# A nanobody against a putative transcriptional regulator from Marinitoga

We start with a nanobody that sits against a helix and the loop that follows it, near the C-terminus of a putative transcriptional regulator from Marinitoga.

Target: MLEELMKILADKTRLRILNLLFYRPHCVCELTKILDLPQSTVSRHISKMRLIGIIMPKKMGTLTKYSINDKIANKFIFFNYLKHDLFNEYSEDIERSKEYVVLDNNCNL

Starting nanobody: QLQLVESGGGLVQAGGSMRLSCAASRNIIDYAMGWHRQAPGKQRELVAKIAGERINYADSVKGRFTISRDNTKNTVYLQMNSLKVEDTAVYYCAAALYSGGELYWGQGTQVTVSS

Modelled complex:
Amino acid sequence: MLEELMKILADKTRLRILNLLFYRPHCVCELTKILDLPQSTVSRHISKMRLIGIIMPKKMGTLTKYSINDKIANKFIFFNYLKHDLFNEYSEDIERSKEYVVLDNNCNL
Amino acid sequence: QLQLVESGGGLVQAGGSMRLSCAASRNIIDYAMGWHRQAPGKQRELVAKIAGERINYADSVKGRFTISRDNTKNTVYLQMNSLKVEDTAVYYCAAALYSGGELYWGQGTQVTVSS
Repeated sequence: MLEELMKILADKTRLRILNLLFYRPHCVCELTKILDLPQSTVSRHISKMRLIGIIMPKKMGTLTKYSINDKIANKFIFFNYLKHDLFNEYSEDIERSKEYVVLDNNCNL
Repeated sequence: QLQLVESGGGLVQAGGSMRLSCAASRNIIDYAMGWHRQAPGKQRELVAKIAGERINYADSVKGRFTISRDNTKNTVYLQMNSLKVEDTAVYYCAAALYSGGELYWGQGTQVTVSS
């Protein structure tokens, strides 16, 4: 588990996604806009993070939002410090998260 | 729990103007705010959004509609100019916390544009 988790953390895009999900749940369409990346790229990273269980899907109408799996995040004490460091490192992503809040269930923006 | 109440709708001639208001039951400073509309037999569509400093409009209303907010009055406005018959719809105010969470809706106000 710890080794697999470190492999997931060793990627800039996945760290940016993790930071955003520590802040609030996001759908893929929000993540693509915030990160300025193709949907296929974001979906691939989301799939990898889901497979190891660090994030969880939640279906909300036609949207799937992803959130941190607290069981996994609370299992490893280093996540408390990582959350702080990610927030500082990727603060611009957090500001964009506020601007890209989806106001409908279809992610059309 | 946030409650939203729209007002200002009614009947207006094509080419005319109308201003909608959305009064919120609580402080809206931490909310993204927007207007949707639903014409008969059509799906509800986002018309305008204001979130932080970002404002977005549907292509069909860009240049004619202006969204604004007054956080001191907990109110969001939609100024609609150069109205067309196609703008006839029920207009809904919508809100969501910046930090995520559920989407809140008003009950809607009817706007009817006659030729």

Numbering runs sequentially along each chain, with no antibody scheme. The nanobody's CDR2 meets target Glu99, Tyr100 and Val101, and CDR1 also touches Val101. CDR3 rests on target Lys98 and Leu103, while framework His36 hydrogen-bonds to that leucine's backbone. Every structure here is computed, and every effect on binding is a prediction model's judgment of the interface, with nothing measured. Each mutant puts substitutions into the working design, our best nanobody so far.

## Lysine in place of Gly52

Gly52, in CDR2, has no lasting contact with the target. If we put lysine here, predicted binding is better, and this becomes the working design. The lysine forms a salt bridge with target Glu95 and lies against Lys98 and Glu99. That attraction probably outweighs repulsion from Lys98.

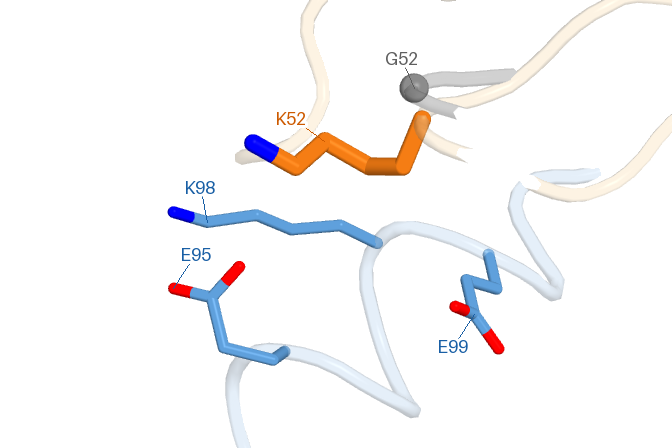
Lysine (orange) in place of Gly52 (gray), with target Glu95, Lys98 and Glu99 in blue. Throughout, dashed lines are the polar contacts of just the one model drawn; only those that persist from model to model count as bonds in the text.

## Arginine in place of Tyr98

Tyr98, in CDR3, rests against target Lys98. According to the structural model, arginine decreases predicted binding, so we keep tyrosine. Arginine hydrogen-bonds to the backbone of target Lys98, but the binder's His36 loses its bond and Lys52 its packing. A neutral ring may simply suit this positive neighborhood better.

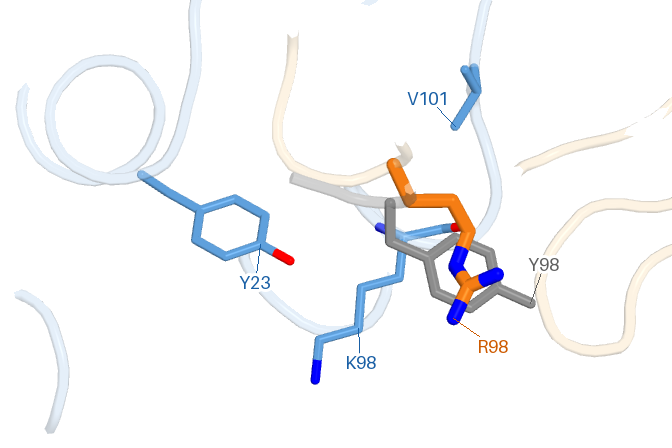
Arginine in place of Tyr98, with target Tyr23, Lys98 and Val101.

## Histidine in place of Glu53

Back in CDR2, Glu53 only grazes target Glu99. It seems that histidine is favorable to predicted binding, and we carry it forward. Both its side chain and its backbone hydrogen-bond to Glu99, while binder Arg54 and Asn56 reach the backbone of target Leu109. Removing an acid from beside another acid probably helps this loop settle.

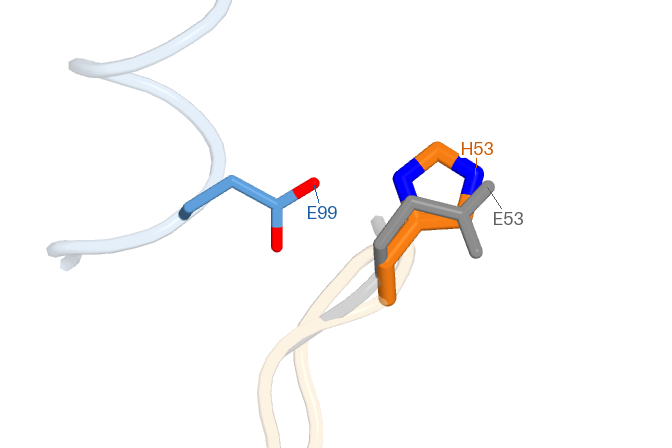
Histidine in place of Glu53, with target Glu99.

## Aspartate in place of Lys52

Lys52 pairs with target Glu95. If we reverse its charge with aspartate, binding is expected to be far poorer, so lysine stays. The model cannot place this mutant reliably, but repulsion from target Glu95 and Glu99 is a reasonable guess.

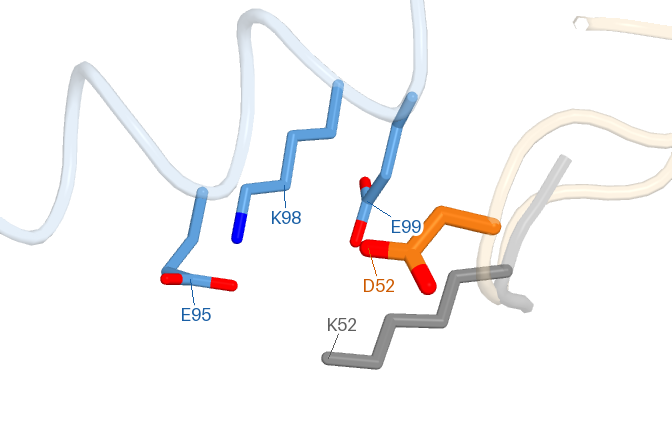
Aspartate in place of Lys52, with target Glu95, Lys98 and Glu99.

## Lysine in place of His53

His53 holds target Glu99 through both side chain and backbone. According to the model, lysine leaves predicted binding about the same, and we keep histidine. The backbone bond survives and the side-chain bond goes, perhaps offset by lysine's positive charge near the glutamate.

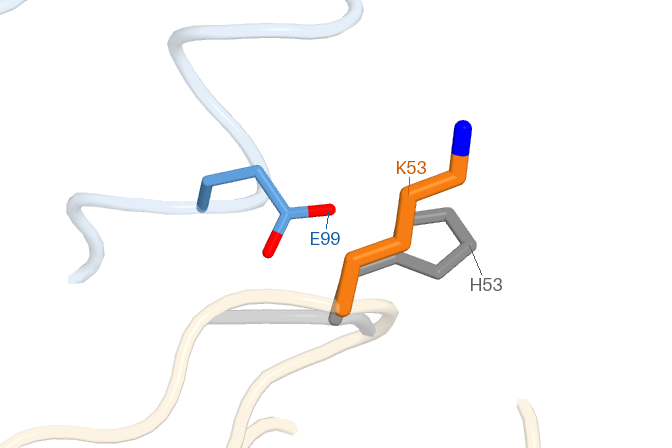
Lysine in place of His53, with target Glu99.

## Leucine in place of Met33

Met33, in CDR1, just brushes target Leu103. It seems that leucine is inconsequential for predicted binding, so methionine remains. The contact is still marginal, which presumably explains why one hydrophobic side chain serves as well as the other.

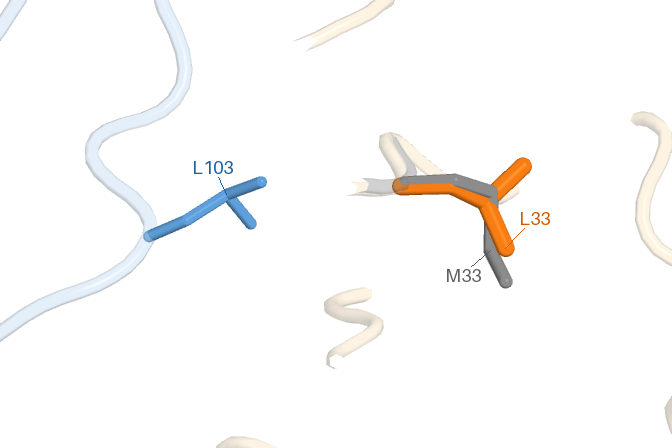
Leucine in place of Met33, with target Leu103.

## Valine in place of Ala32, glycine in place of Lys52

Ala32, in CDR1, sits against target Val101, and Lys52 bridges to target Glu95. If both substitutions are made, predicted binding is far poorer, and we take neither. No dependable pose emerges. Crowding at Val101 and the missing salt bridge could each contribute.

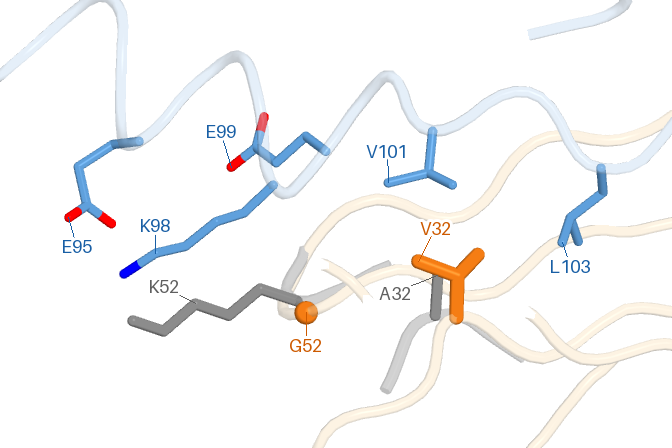
Valine in place of Ala32 and glycine in place of Lys52, with target Glu95, Glu99 and Val101.

## Leucine in place of Asn56, arginine in place of Tyr98

Asn56, in CDR2, touches target Leu109 and bonds to its backbone. Tyr98 contacts target Lys98 and Arg24. According to the model, this pair greatly decreases predicted binding, so we set it aside. The pose is uncertain. Arginine is unfavorable alone, and losing the asparagine's hydrogen bond may add to the cost.

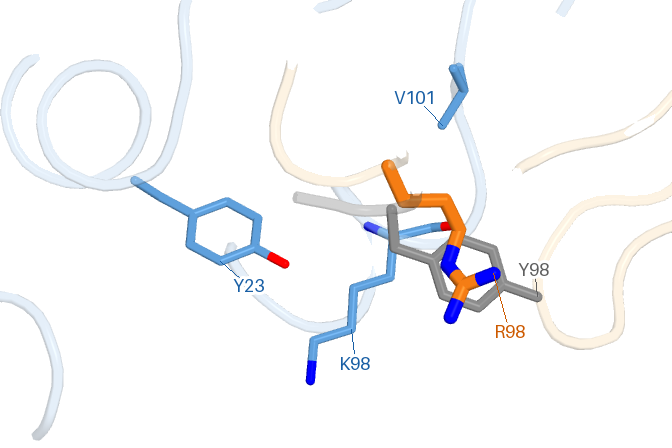
Arginine in place of Tyr98, with target Tyr23, Lys98 and Val101.

## Methionine in place of Lys49

Lys49, in CDR2, hydrogen-bonds to the backbone of target Val101 and lies along target Leu103. It seems that methionine is highly unfavorable to predicted binding, so lysine stays. The model finds no convincing placement. Methionine offers a similar flexible chain without the charged tip, suggesting that the tip anchors the target's loop.

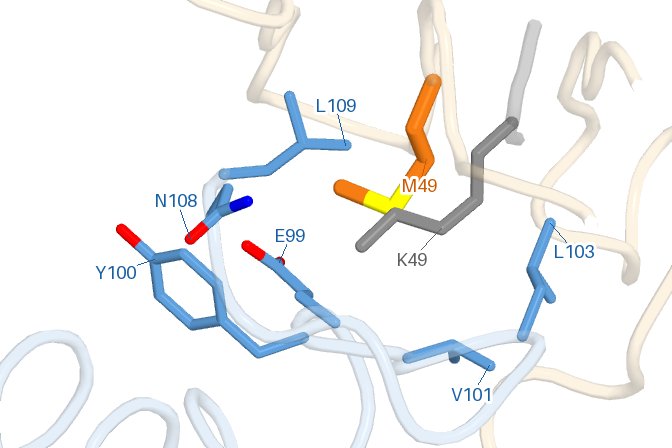
Methionine in place of Lys49, with target Glu99, Val101 and Leu103.

## Isoleucine in place of Ala32

Ala32 presents a methyl group to target Val101. If we enlarge it to isoleucine, binding is expected to be much poorer, and we keep alanine. Isoleucine still meets Val101, while binder Arg54 loses its bond to target Leu109. These contacts hardly explain so large a drop, though the bulk may shift the fit.

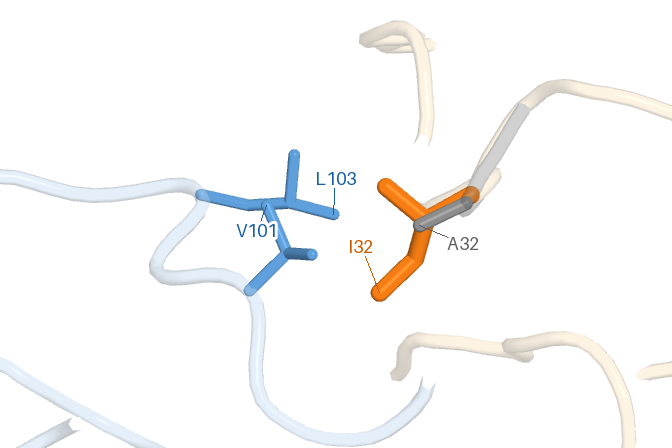
Isoleucine in place of Ala32, with target Val101 and Leu103.

## Glycine in place of Lys52, isoleucine in place of Ser99

Lys52 pairs with target Glu95, and Ser99, in CDR3, lies against target Tyr23. According to the model, these substitutions sharply decrease predicted binding, and neither is kept. Isoleucine still meets Tyr23, but glycine has no stable contact, and binder His53 loses its bonds to target Glu99. A loosened CDR2 is a likely cause, although isoleucine may contribute.

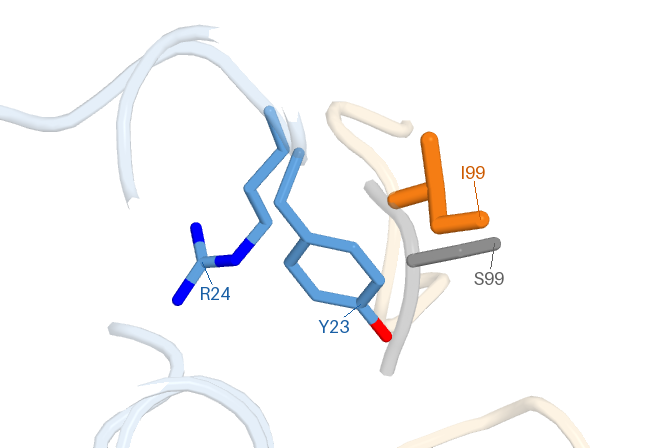
Isoleucine in place of Ser99, with target Tyr23 and Arg24.

## Phenylalanine in place of His53, leucine in place of Ser99

His53 bonds to target Glu99, while Ser99 touches target Tyr23. It seems that this pair is very unfavorable to predicted binding, so the working design stands. Phenylalanine rests on Glu99 and keeps the backbone bond, but leucine only skims target Tyr23 and Arg24. Hydrogen bonds to target Leu103 and Leu109 also disappear. Either hydrophobic side chain might fit its polar surroundings poorly.

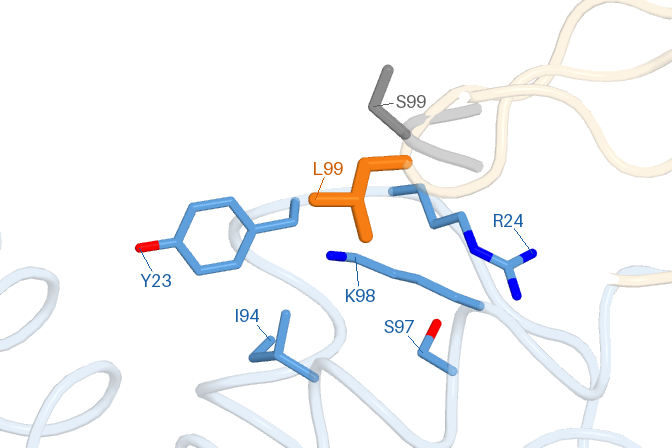
Leucine in place of Ser99, with target Tyr23, Arg24 and Lys98.

## Isoleucine in place of Ala51, aspartate in place of Leu103

Ala51, in CDR2, sits against target Glu99. The binder's Leu103, in CDR3, meets the target's identically numbered Leu103. If both substitutions are made, predicted binding is far poorer, and we drop them. Without a trustworthy pose, we can only suspect crowding at the first site or lost hydrophobic contact at the second.

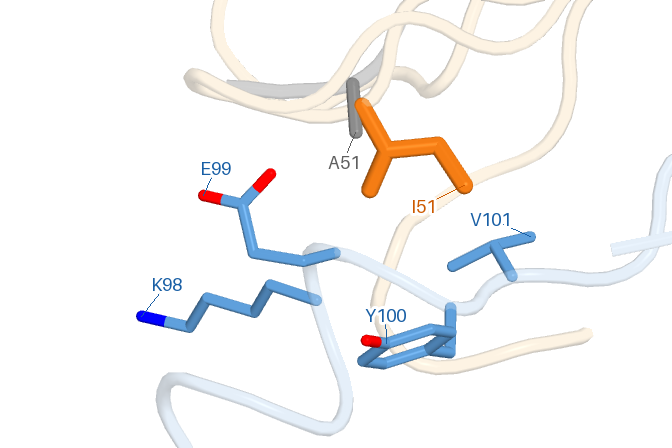
Isoleucine in place of Ala51, laid onto the working design's pose, with target Lys98, Glu99, Tyr100 and Val101.

## Aspartate in place of Leu103

Now only binder Leu103, the partner of target Leu103, changes. According to the model, aspartate alone greatly decreases predicted binding, so leucine stays. Aspartate bonds to the backbone of target Asp104, and binder Arg44 gains a salt bridge to that residue. Apparently these gains cannot repay the lost leucine packing and the loss of binder His36's bond to the target backbone.

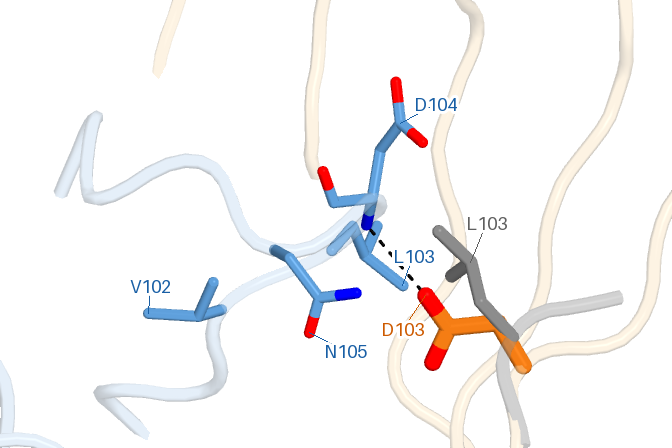
Aspartate in place of binder Leu103, with target Leu103 and Asp104.

## Threonine in place of Gly100, isoleucine in place of Leu103

In CDR3, Gly100 grazes target Arg24, and Leu103 rests on target Leu103. It seems that this pair is highly favorable to predicted binding, and both join the working design. Threonine only brushes target Arg24 and Pro25, whereas isoleucine covers target Leu103 and Asp104. Binder His36 moves its hydrogen bond to Asp104, and framework Leu46 reaches target Asn108, although binder Ala32's packing and Asn56's bond are lost. The branched isoleucine may seat the target's loop better, but we cannot divide the credit between the substitutions.

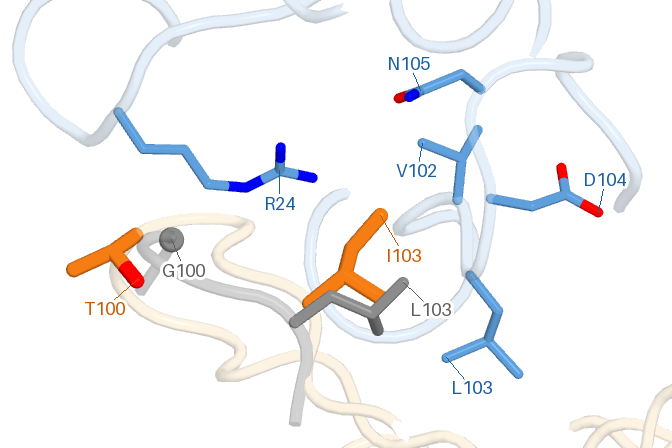
Threonine in place of Gly100 and isoleucine in place of binder Leu103, with target Arg24, Leu103 and Asp104.

## Glycine in place of Lys52, methionine in place of Ile103

Lys52 bridges to target Glu95, and Ile103 covers target Leu103 and Asp104. If both are replaced, binding is expected to be far poorer, so we keep the working design. Methionine touches the same residues as isoleucine, though binder His36 returns to its earlier bond. Glycine scarcely reaches target Glu99. The lost salt bridge probably matters, and methionine's share is unclear.

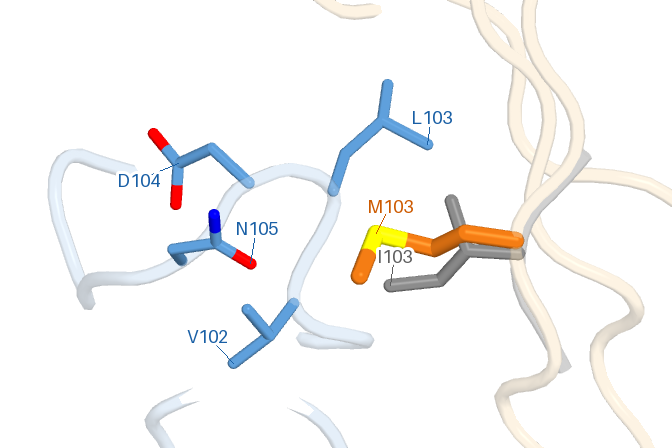
Methionine in place of Ile103, with target Leu103 and Asp104.

## Threonine in place of His53, glutamate in place of Thr100

His53 bonds to and rests on target Glu99, while Thr100 skims target Arg24 and Pro25. According to the model, this pair greatly decreases predicted binding, and we take neither. Threonine preserves the bonds to Glu99, and glutamate only grazes target Met60. Elsewhere, binder His36 loses its bond to target Asp104, and Lys49 trades the backbone of target Glu99 for that of Asn108. The interface may be shifting, with either substitution responsible.

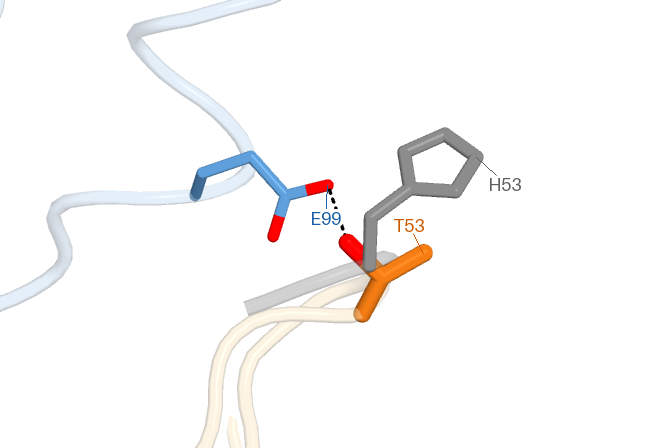
Threonine in place of His53, with target Glu99.

## Isoleucine in place of Ser99

Ser99 now makes only light contact with target Tyr23 and Arg24. It seems that isoleucine is unfavorable to predicted binding, so serine stays. Isoleucine presses against Tyr23, while binder His53 loses its packing on target Glu99. Added bulk here may nudge CDR2 out of position.

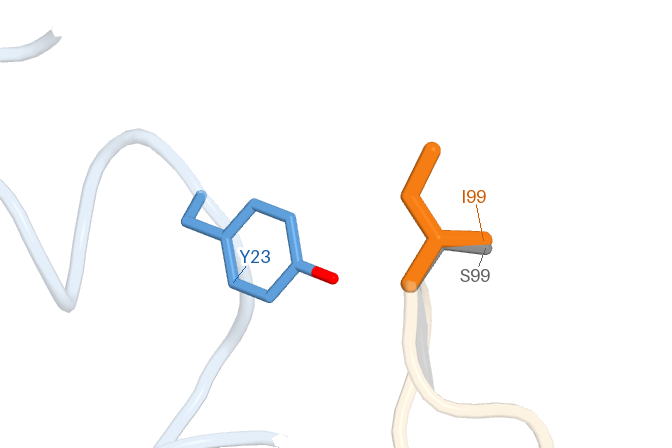
Isoleucine in place of Ser99, with target Tyr23.

## What this target wants from a binder

The best design overall has lysine in place of Gly52, histidine in place of Glu53, threonine in place of Gly100 and isoleucine in place of Leu103. Its predicted binding is far better than the start's, and its interface is modelled with confidence.

Final nanobody: QLQLVESGGGLVQAGGSMRLSCAASRNIIDYAMGWHRQAPGKQRELVAKIAKHRINYADSVKGRFTISRDNTKNTVYLQMNSLKVEDTAVYYCAAALYSTGEIYWGQGTQVTVSS

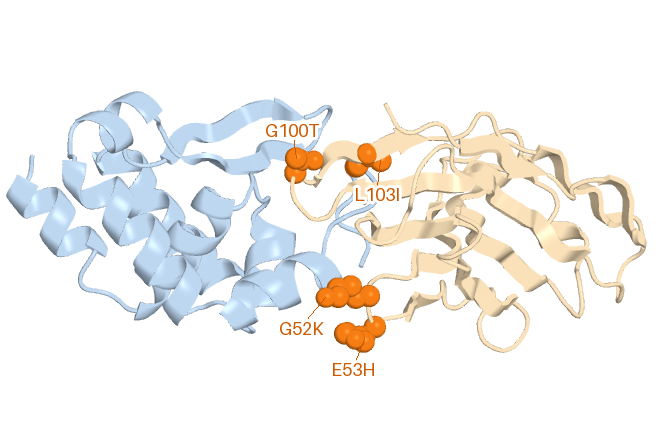
The final complex, with the target pale blue, the binder pale orange and the substituted side chains as orange spheres.

Along the target's helix, the predictions favor a CDR2 that complements Glu95 and Glu99. That means lysine at binder position 52 for the salt bridge, and histidine or lysine at 53, with Ala51 and Arg54 lying against Glu99. Acids at 52 or 53 are disfavored.

Along the target's loop, they favor Lys49 as a hydrogen-bond donor to the backbone, and a hydrophobic side chain at binder position 103. The best combination seen is isoleucine there with threonine at 100. The framework takes part too, with His36 and Trp105 against target Asp104, and Leu46 against target Asn108.

Elsewhere on the binder, the predictions favor tyrosine over arginine at 98 and small residues at 32 and 99, while position 33 accepts methionine or leucine. So we would avoid bulk at those small positions, an acid at 103, and any loss of positive charge at 49 or 52.